# Tuning a minibinder against a phosphate-binding protein

The target was the phosphate ABC transporter substrate-binding protein of Robbsia andropogonis.

Target sequence: MAMQAGHADTDLVVVVAANSTVTQLDQDQVANIFLDRSASLPNGTTALPTDAPERSEVRDRFYIVLCGRSPAQMKAYWSRLIFTGRGKPPREAGSTDAVKNFVRTTPGGIGYLEASNVDSTVKVVLHLR

Starting minibinder: RRRIIRRIVRTLRRIIRVVRRNLKDEEIFQKYKKPWEDLEVIVEAGEFDDFRELVDLGVEYLIRHHGVGEEDSEELKELAEEAKELAEELEALQ

This is the structural model for those sequences.
Amino acid sequence: MAMQAGHADTDLVVVVAANSTVTQLDQDQVANIFLDRSASLPNGTTALPTDAPERSEVRDRFYIVLCGRSPAQMKAYWSRLIFTGRGKPPREAGSTDAVKNFVRTTPGGIGYLEASNVDSTVKVVLHLR
Amino acid sequence: RRRIIRRIVRTLRRIIRVVRRNLKDEEIFQKYKKPWEDLEVIVEAGEFDDFRELVDLGVEYLIRHHGVGEEDSEELKELAEEAKELAEELEALQ
């Protein structure tokens, strides 16, 4: 049996397609994309964020680290925007592999995952703790 | 406390049925159904101020923007008040 040390301690990373011209984003840029406050990546491409599955540890940790919001607080954020005629939450991917496939095949695709799941199909544009 | 949460959930489901009656487009309905469903999670997490504000906002938005008739508007307002009263009862049990 193989044990993977430290995967609960693995940093979160934000990724785009390996061939994207976007090379780096700061945390405010990522927050604006995932909170639907910005429609575009810096290269002008329409940003298409994707979320990990609802209730997953990766997703909950992502939003706490990104903007200090618990899952219930994120639901309140989106509900407020929707009830004022605004806001489009990120599409949900069903797995880490689905996130990578979406990001690889979709212009403007952007997602997050644990650093240990990075492979050559994606490029890290932000390290989150 | 579980009884109060179950009553909140029933009230939210009744609101969703009124939403269904007033929003015929499936994509639009699913967009506005989701925030009503999420209110269960919000209230269970103890976000009572957000819950009460969002119930009012959601009812106001439907009435203002989707041509909700007078009977359905009155039903929405009554259900919203019921939901907020139940949330106050739940908050008081903390």

All structures and effects on binding here are a model's predictions, presumably reasonable guesses but never measured.

## Around the target's Ile82, Lys75 and Ala76

The first mutant changed the binder's Lys31 to Leu and Trp36 to Phe. The lysine had rested against the target's Ile82, and the tryptophan against neighbouring Phe83. The mutant scored above the starting design, and both substitutions were carried forward. Each new side chain kept the same partner, and the binder's Tyr32 also reached Phe83. Leucine plausibly suited a greasy isoleucine better than lysine did, but neither substitution was tested alone.

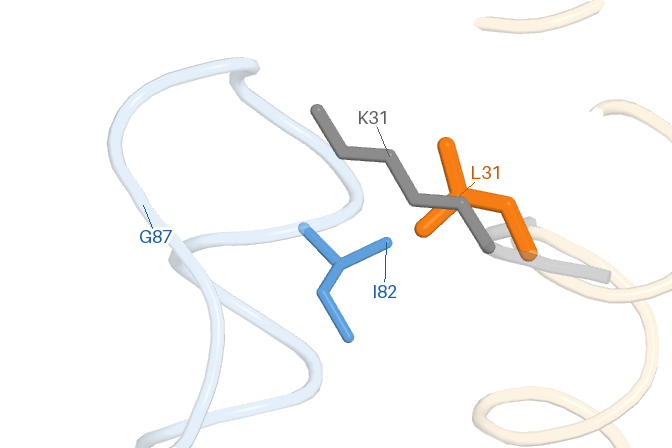
Lys31 to Leu beside the target's Ile82, with the old side chain gray, the new one orange and target residues blue. Each close-up shows one of several predicted models, with close polar atoms joined by dashes; some don't hold up in repeat predictions, and the text doesn't count them.

Next came Leu31 to Lys, beside the target's Ile82, and Ile42 to Val, where isoleucine had touched the target's Lys75 and Ala76. This scored level with the best design so far and was not kept. Val42 reached only Ala76, while the binder's Val41 picked up the target's Ala72, perhaps compensating.

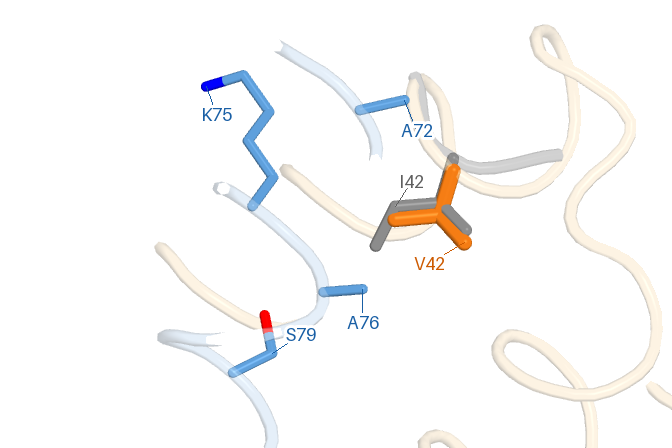
Ile42 to Val, with the target's Ala72, Lys75 and Ala76.

The third mutant combined Asp38 to Gln, Asp50 to Asn and Leu54 to Val. The aspartates had formed salt bridges with the target's Lys75 and Arg80 respectively, and the leucine had lain across its Ala76, Ser79 and Arg80. The predicted effect was negative. Gln38 still touched Lys75 and Asn50 hydrogen-bonded to Arg80, while Val54 traded Arg80 for Phe83. Neutral amides cannot form salt bridges, which may explain the decline.

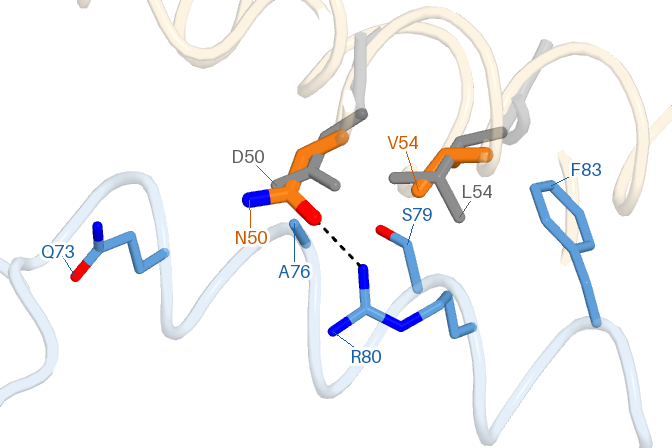
Leu54 to Val and Asp50 to Asn, near the target's Ala76, Arg80 and Phe83.

Ile42 to Tyr was tried with Gly58 to Phe and Tyr61 to Thr. On the target, the isoleucine had met Lys75 and Ala76, the glycine had grazed Phe83, and the tyrosine had covered Phe83 and Thr84. The mutant scored far below the best design so far. It could not be placed reliably on the target, so crowding by the two new rings is only a guess.

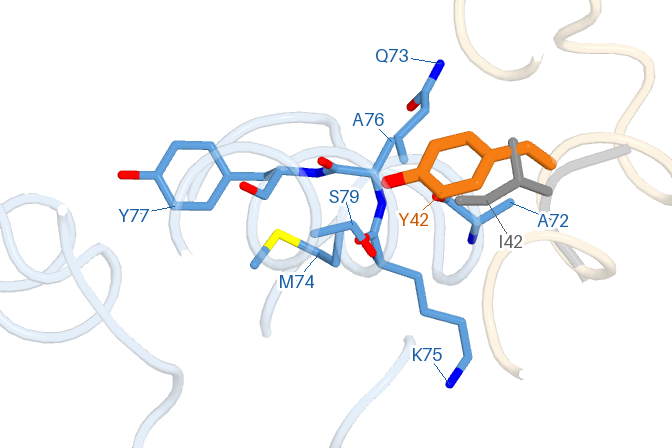
Ile42 to Tyr, overlaid on the earlier design's pose near the target's Lys75 and Ala76.

## The target's Arg80 and Gln73

Another mutant carried Tyr32 to Leu, Glu53 to Ser and Leu54 to His. The tyrosine had touched the target's Phe83, the glutamate had paired with its Arg80, and the leucine had spanned Ala76, Ser79 and Arg80. It was predicted to bind much worse. Leu32 kept Phe83, but Ser53 hardly reached Arg80, and His54 lost Ser79 while hydrogen-bonding to the Ala76 backbone. That bond apparently could not repay a lost salt bridge and a more polar interface.

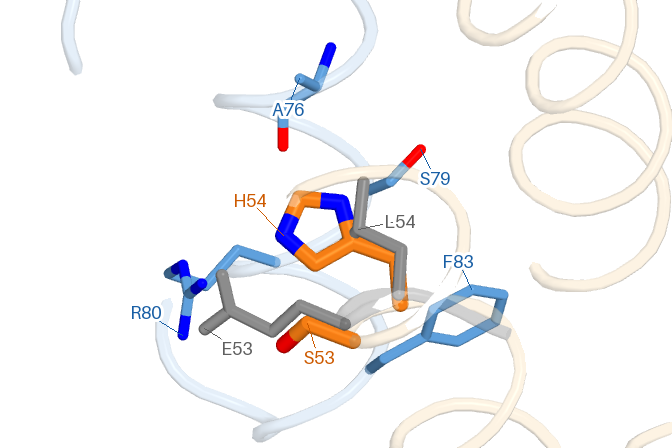
Leu54 to His and Glu53 to Ser, facing the target's Ala76, Ser79 and Arg80.

Glu47 to Leu, Glu53 to Gln and Gly58 to Trp followed. Glu47, in a binder loop, had hydrogen-bonded to the target's Gln73, while the other two had faced its Arg80 and Phe83. The predicted effect was strongly negative. Leu47 lay against the target's Ala72 and Gln73, and Gln53 held Arg80 by a hydrogen bond in place of the salt bridge. Trp58 reached the target's Ser79, Ile82 and Phe83, but the binder's Leu31, Tyr32 and Pro35 each lost a contact there, suggesting that the large ring pushed them away.

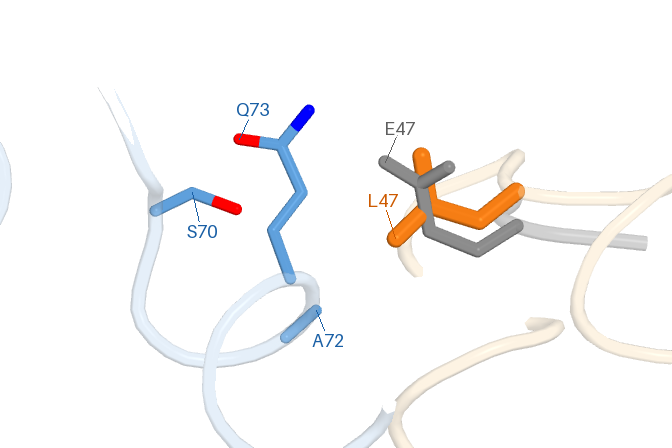
Glu47 to Leu beside the target's Ser70, Ala72 and Gln73.

The next pair was Ile42 to Lys and Glu47 to Ala, replacing the residue against the target's Lys75 and Ala76 and the one bonded to its Gln73. This mutant scored far below the best design so far. Its position on the target was too uncertain to read contacts from, though a lysine so near Lys75 might have been repelled.

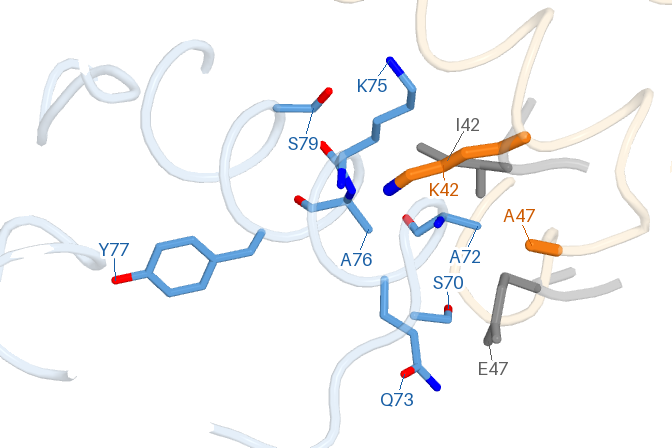
Ile42 to Lys and Glu47 to Ala, overlaid on the earlier design's pose by the target's Gln73, Lys75 and Ala76.

Leu31 to Ile, Phe36 to Lys and Glu47 to Met altered the partners of the target's Ile82, Phe83 and Gln73, respectively. The result was predicted to bind worse. Ile31 kept Ile82 and Met47 met the target's Ala72 and Gln73, but Lys36 found no lasting partner, and the binder's Pro35 lost the target's Ser79 and Ile82. Replacing an aromatic neighbour of Phe83 with a charge was a likely contributor.

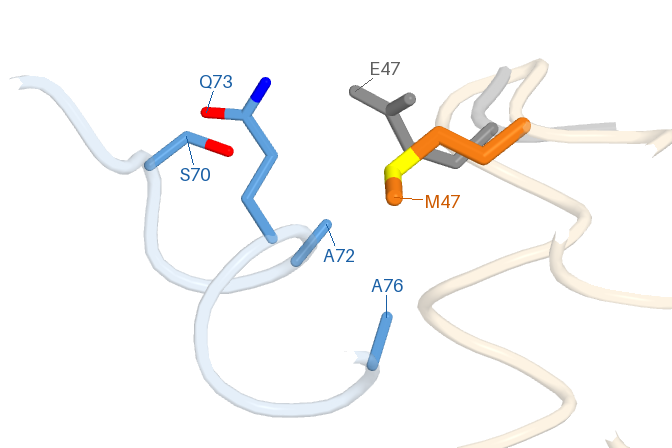
Glu47 to Met, with the target's Ala72 and Gln73.

## Between the target's Phe83 and Lys75

Tyr32 to Phe, beside the target's Phe83, was paired with Leu54 to Val, over its Ala76, Ser79 and Arg80. The predicted effect was neutral, and neither was kept. Phe32 touched the target's Ile82 and Phe83, and Val54 its Ser79 and Phe83, so hydrophobic contact seemed to be redistributed. Valine's tolerance here suggests that the lost aspartates were the larger problem in the third mutant.

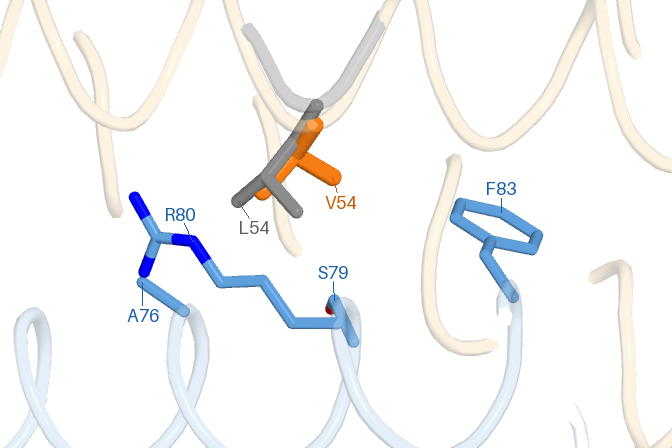
Leu54 to Val among the target's Ala76, Ser79, Arg80 and Phe83.

Pro35 to Ser, Leu57 to Trp and Gly58 to Met all bordered the target's Phe83. The proline had also touched its Ser79 and Ile82, and the leucine its Arg80 and Thr84. Together they scored far below the best design so far. All three new residues contacted Phe83, but Ser35 lost Ser79 and Ile82, Trp57 lost Arg80, and the salt bridge from the binder's Lys34 to the target's Glu54 disappeared. Added bulk may have shifted the binder's helices.

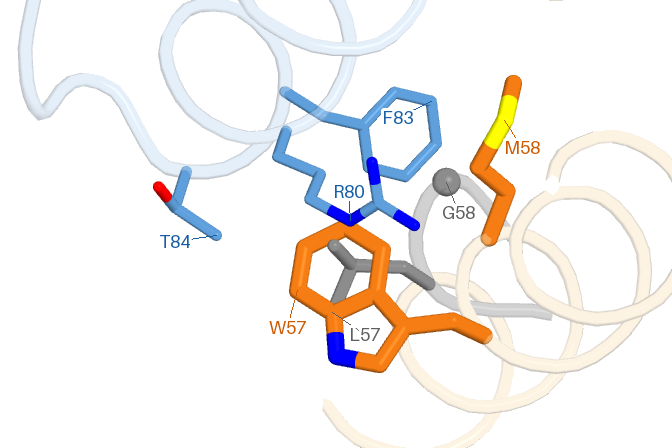
Leu57 to Trp and Gly58 to Met, near the target's Arg80, Phe83 and Thr84.

Val41 to Ile enlarged a side chain touching the target's Lys75, while Gly67 to Asn changed a loop residue with no consistent target partner. Predicted binding was essentially unchanged, so the best design so far stood. Ile41 still met Lys75 and Asn67 stayed uninvolved, so the extra atoms apparently added little.

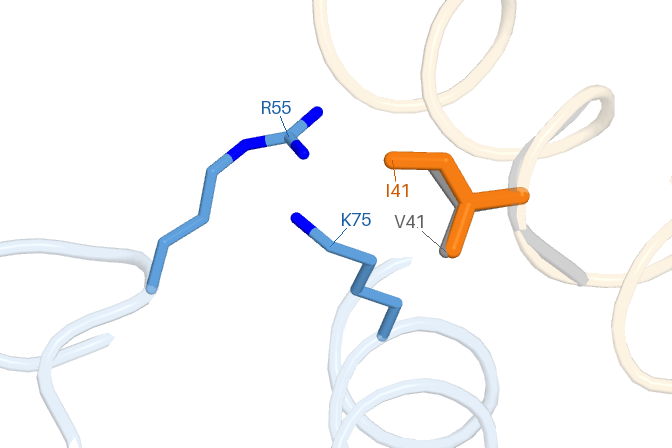
Val41 to Ile, with the target's Arg55 and Lys75.

The following mutant brought Glu53 to Tyr, Leu54 to Met and Tyr61 to Asp. The glutamate had paired with the target's Arg80, the leucine had spanned its Ala76, Ser79 and Arg80, and the tyrosine had covered Phe83 and Thr84. It was predicted to bind far worse. No dependable complex emerged, but removing a salt bridge and putting a charge beside Phe83 could both have been costly.

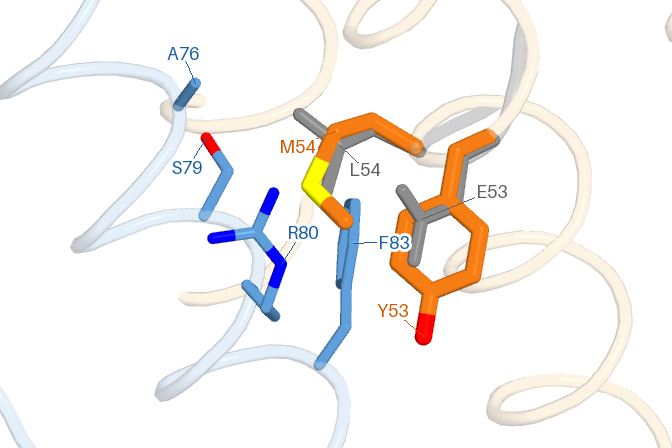
Leu54 to Met and Glu53 to Tyr, overlaid on the earlier design's pose near the target's Ala76, Arg80 and Phe83.

Asp38 to Tyr came with Leu57 to Trp. The aspartate had formed a salt bridge to the target's Lys75, and the leucine had touched its Arg80, Phe83 and Thr84. The predicted effect was large and negative. Tyr38 leaned on Lys75 without a charge to pair with it, and Trp57 lost Phe83. The binder's Lys34 and Glu47 also lost their bonds to the target's Glu54 and Gln73, suggesting that the larger rings disturbed the wider fit.

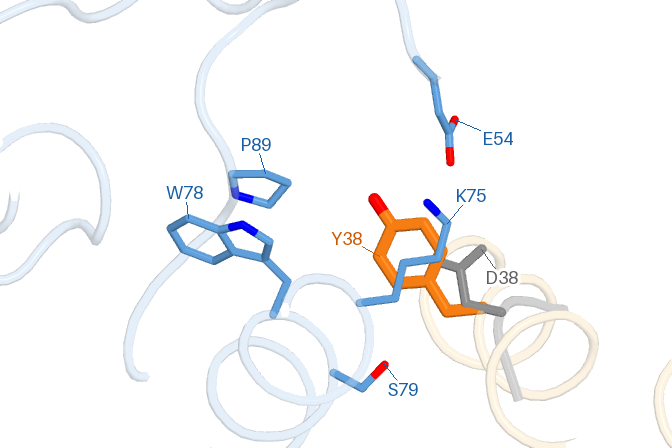
Asp38 to Tyr, near the target's Glu54, Lys75 and Trp78.

## The target's Ser79 and the edge near Ala72

Pro35 to Ala, Glu47 to Leu and Arg52 to Lys were tried together. The proline had touched the target's Ser79, Ile82 and Phe83, the glutamate had bonded to its Gln73, and the arginine had lacked a regular target partner. This mutant scored above the best design so far and replaced it, carrying all three substitutions forward.

Ala35 kept the proline's contacts and added a backbone hydrogen bond to Ser79, while Leu47 rested on the target's Ala72 and Gln73. The binder's Glu27 gained a salt bridge to the target's Lys88. Its Tyr32 hydrogen-bonded to the backbone of the target's Phe83, a residue that Leu54 now touched too. Alanine suits a helix better than proline and may have let this one settle, although no mutant isolated that effect. Leu47 had also appeared in a much poorer mutant, where its companions were probably responsible.

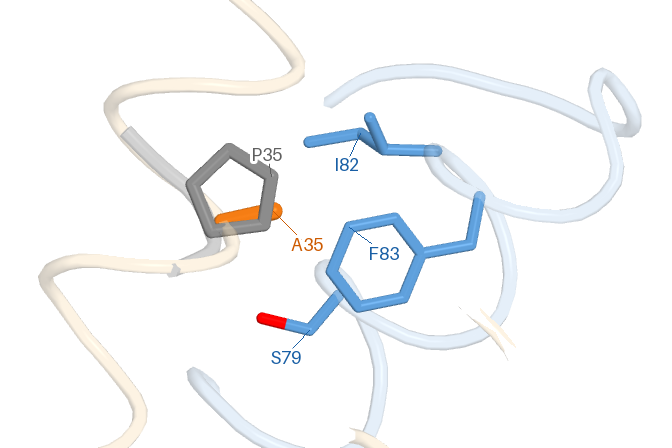
Pro35 to Ala against the target's Ser79, Ile82 and Phe83.

On this new background came Leu31 to Arg, Ile42 to Leu and Leu47 to Asp. The old residues had touched, in turn, the target's Ile82 and Lys88, Lys75 and Ala76, and Ala72 and Gln73. The mutant was predicted to bind much worse. Arg31 put a positive charge near Lys88, Leu42 lost Lys75, and Asp47 no longer engaged the target. Repulsion and reduced packing probably added up.

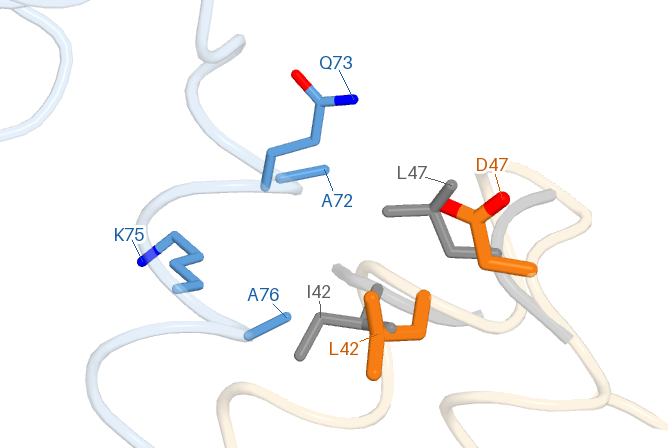
Ile42 to Leu and Leu47 to Asp, with the target's Ala72, Gln73, Lys75 and Ala76.

Leu31 to Lys, Val41 to Ile and Leu47 to Glu changed the residues lying against the target's Ile82 and Lys88, its Lys75, and its Ala72 and Gln73. The combination scored far below the best design so far. Ile41 kept Lys75, but Lys31 and Glu47 only brushed the target, and the binder's Glu27 lost its bridge to Lys88. Lys31 and Ile41 had each been tolerated earlier alongside Glu47, so the leucines may have mattered more in this background.

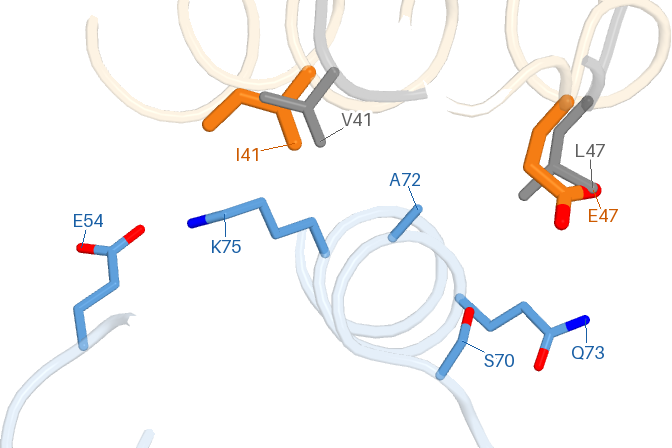
Val41 to Ile and Leu47 to Glu, near the target's Ala72, Gln73 and Lys75.

Val41 to Asp was combined with Ile42 to Val and the binder's Ser73 to Thr. The first two had touched the target's Lys75, the isoleucine also its Ala76, and the serine had made no persistent contact. The predicted effect was neutral, and none was kept. Asp41 formed salt bridges with the target's Arg55 and Lys75 but also neared its Glu54, so attraction and repulsion may have cancelled. Val42 retained both partners, and Thr73 stayed out of the interface.

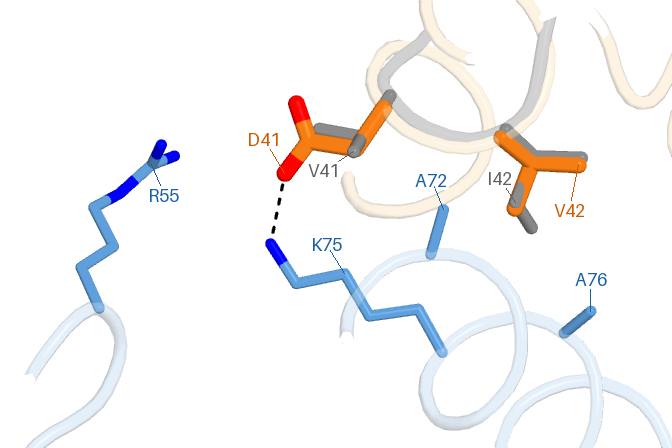
Ile42 to Val and Val41 to Asp, beside the target's Arg55, Lys75 and Ala76.

## The whole interface

The best design overall differed from the start by Lys31 to Leu, Pro35 to Ala, Trp36 to Phe, Glu47 to Leu and Arg52 to Lys. It was predicted to bind better than the starting design, with a confidently modelled interface.

Final sequence: RRRIIRRIVRTLRRIIRVVRRNLKDEEIFQLYKKAFEDLEVIVEAGLFDDFKELVDLGVEYLIRHHGVGEEDSEELKELAEEAKELAEELEALQ

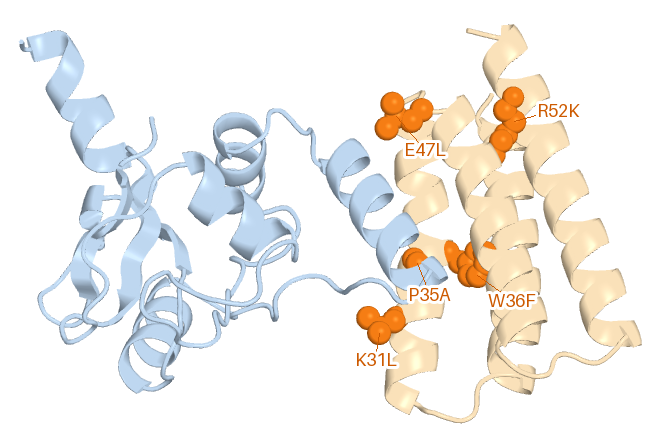
The final complex, with the target pale blue, the binder pale orange and side chains that differ from the start as orange spheres.

The predictions favor a hydrophobic cradle for the target's Ile82 and Phe83, built from the binder's Leu31, Tyr32, Ala35, Phe36, Leu54, Leu57 and Tyr61. That means aromatic rings at 32, 36 and 61, a small helix-friendly residue at 35, and medium aliphatic side chains at 31, 54 and 57. They also favor isoleucine or valine at 42, against the target's Ala76, and leucine at 47, against its Ala72 and Gln73. Around this core they favor complementary charges, with the binder's Glu27, Lys34, Asp38 and Glu53 meeting the target's Lys88, Glu54, Lys75 and Arg80, respectively.

Because substitutions always came in groups, the warnings are inferences. The predictions argue against large side chains at binder position 58, tryptophan at 57, removing the acids at 38 and 53, placing a positive charge near the target's Lys88, and replacing hydrophobic residues at binder positions 36, 42, 47 or 61 with charged ones.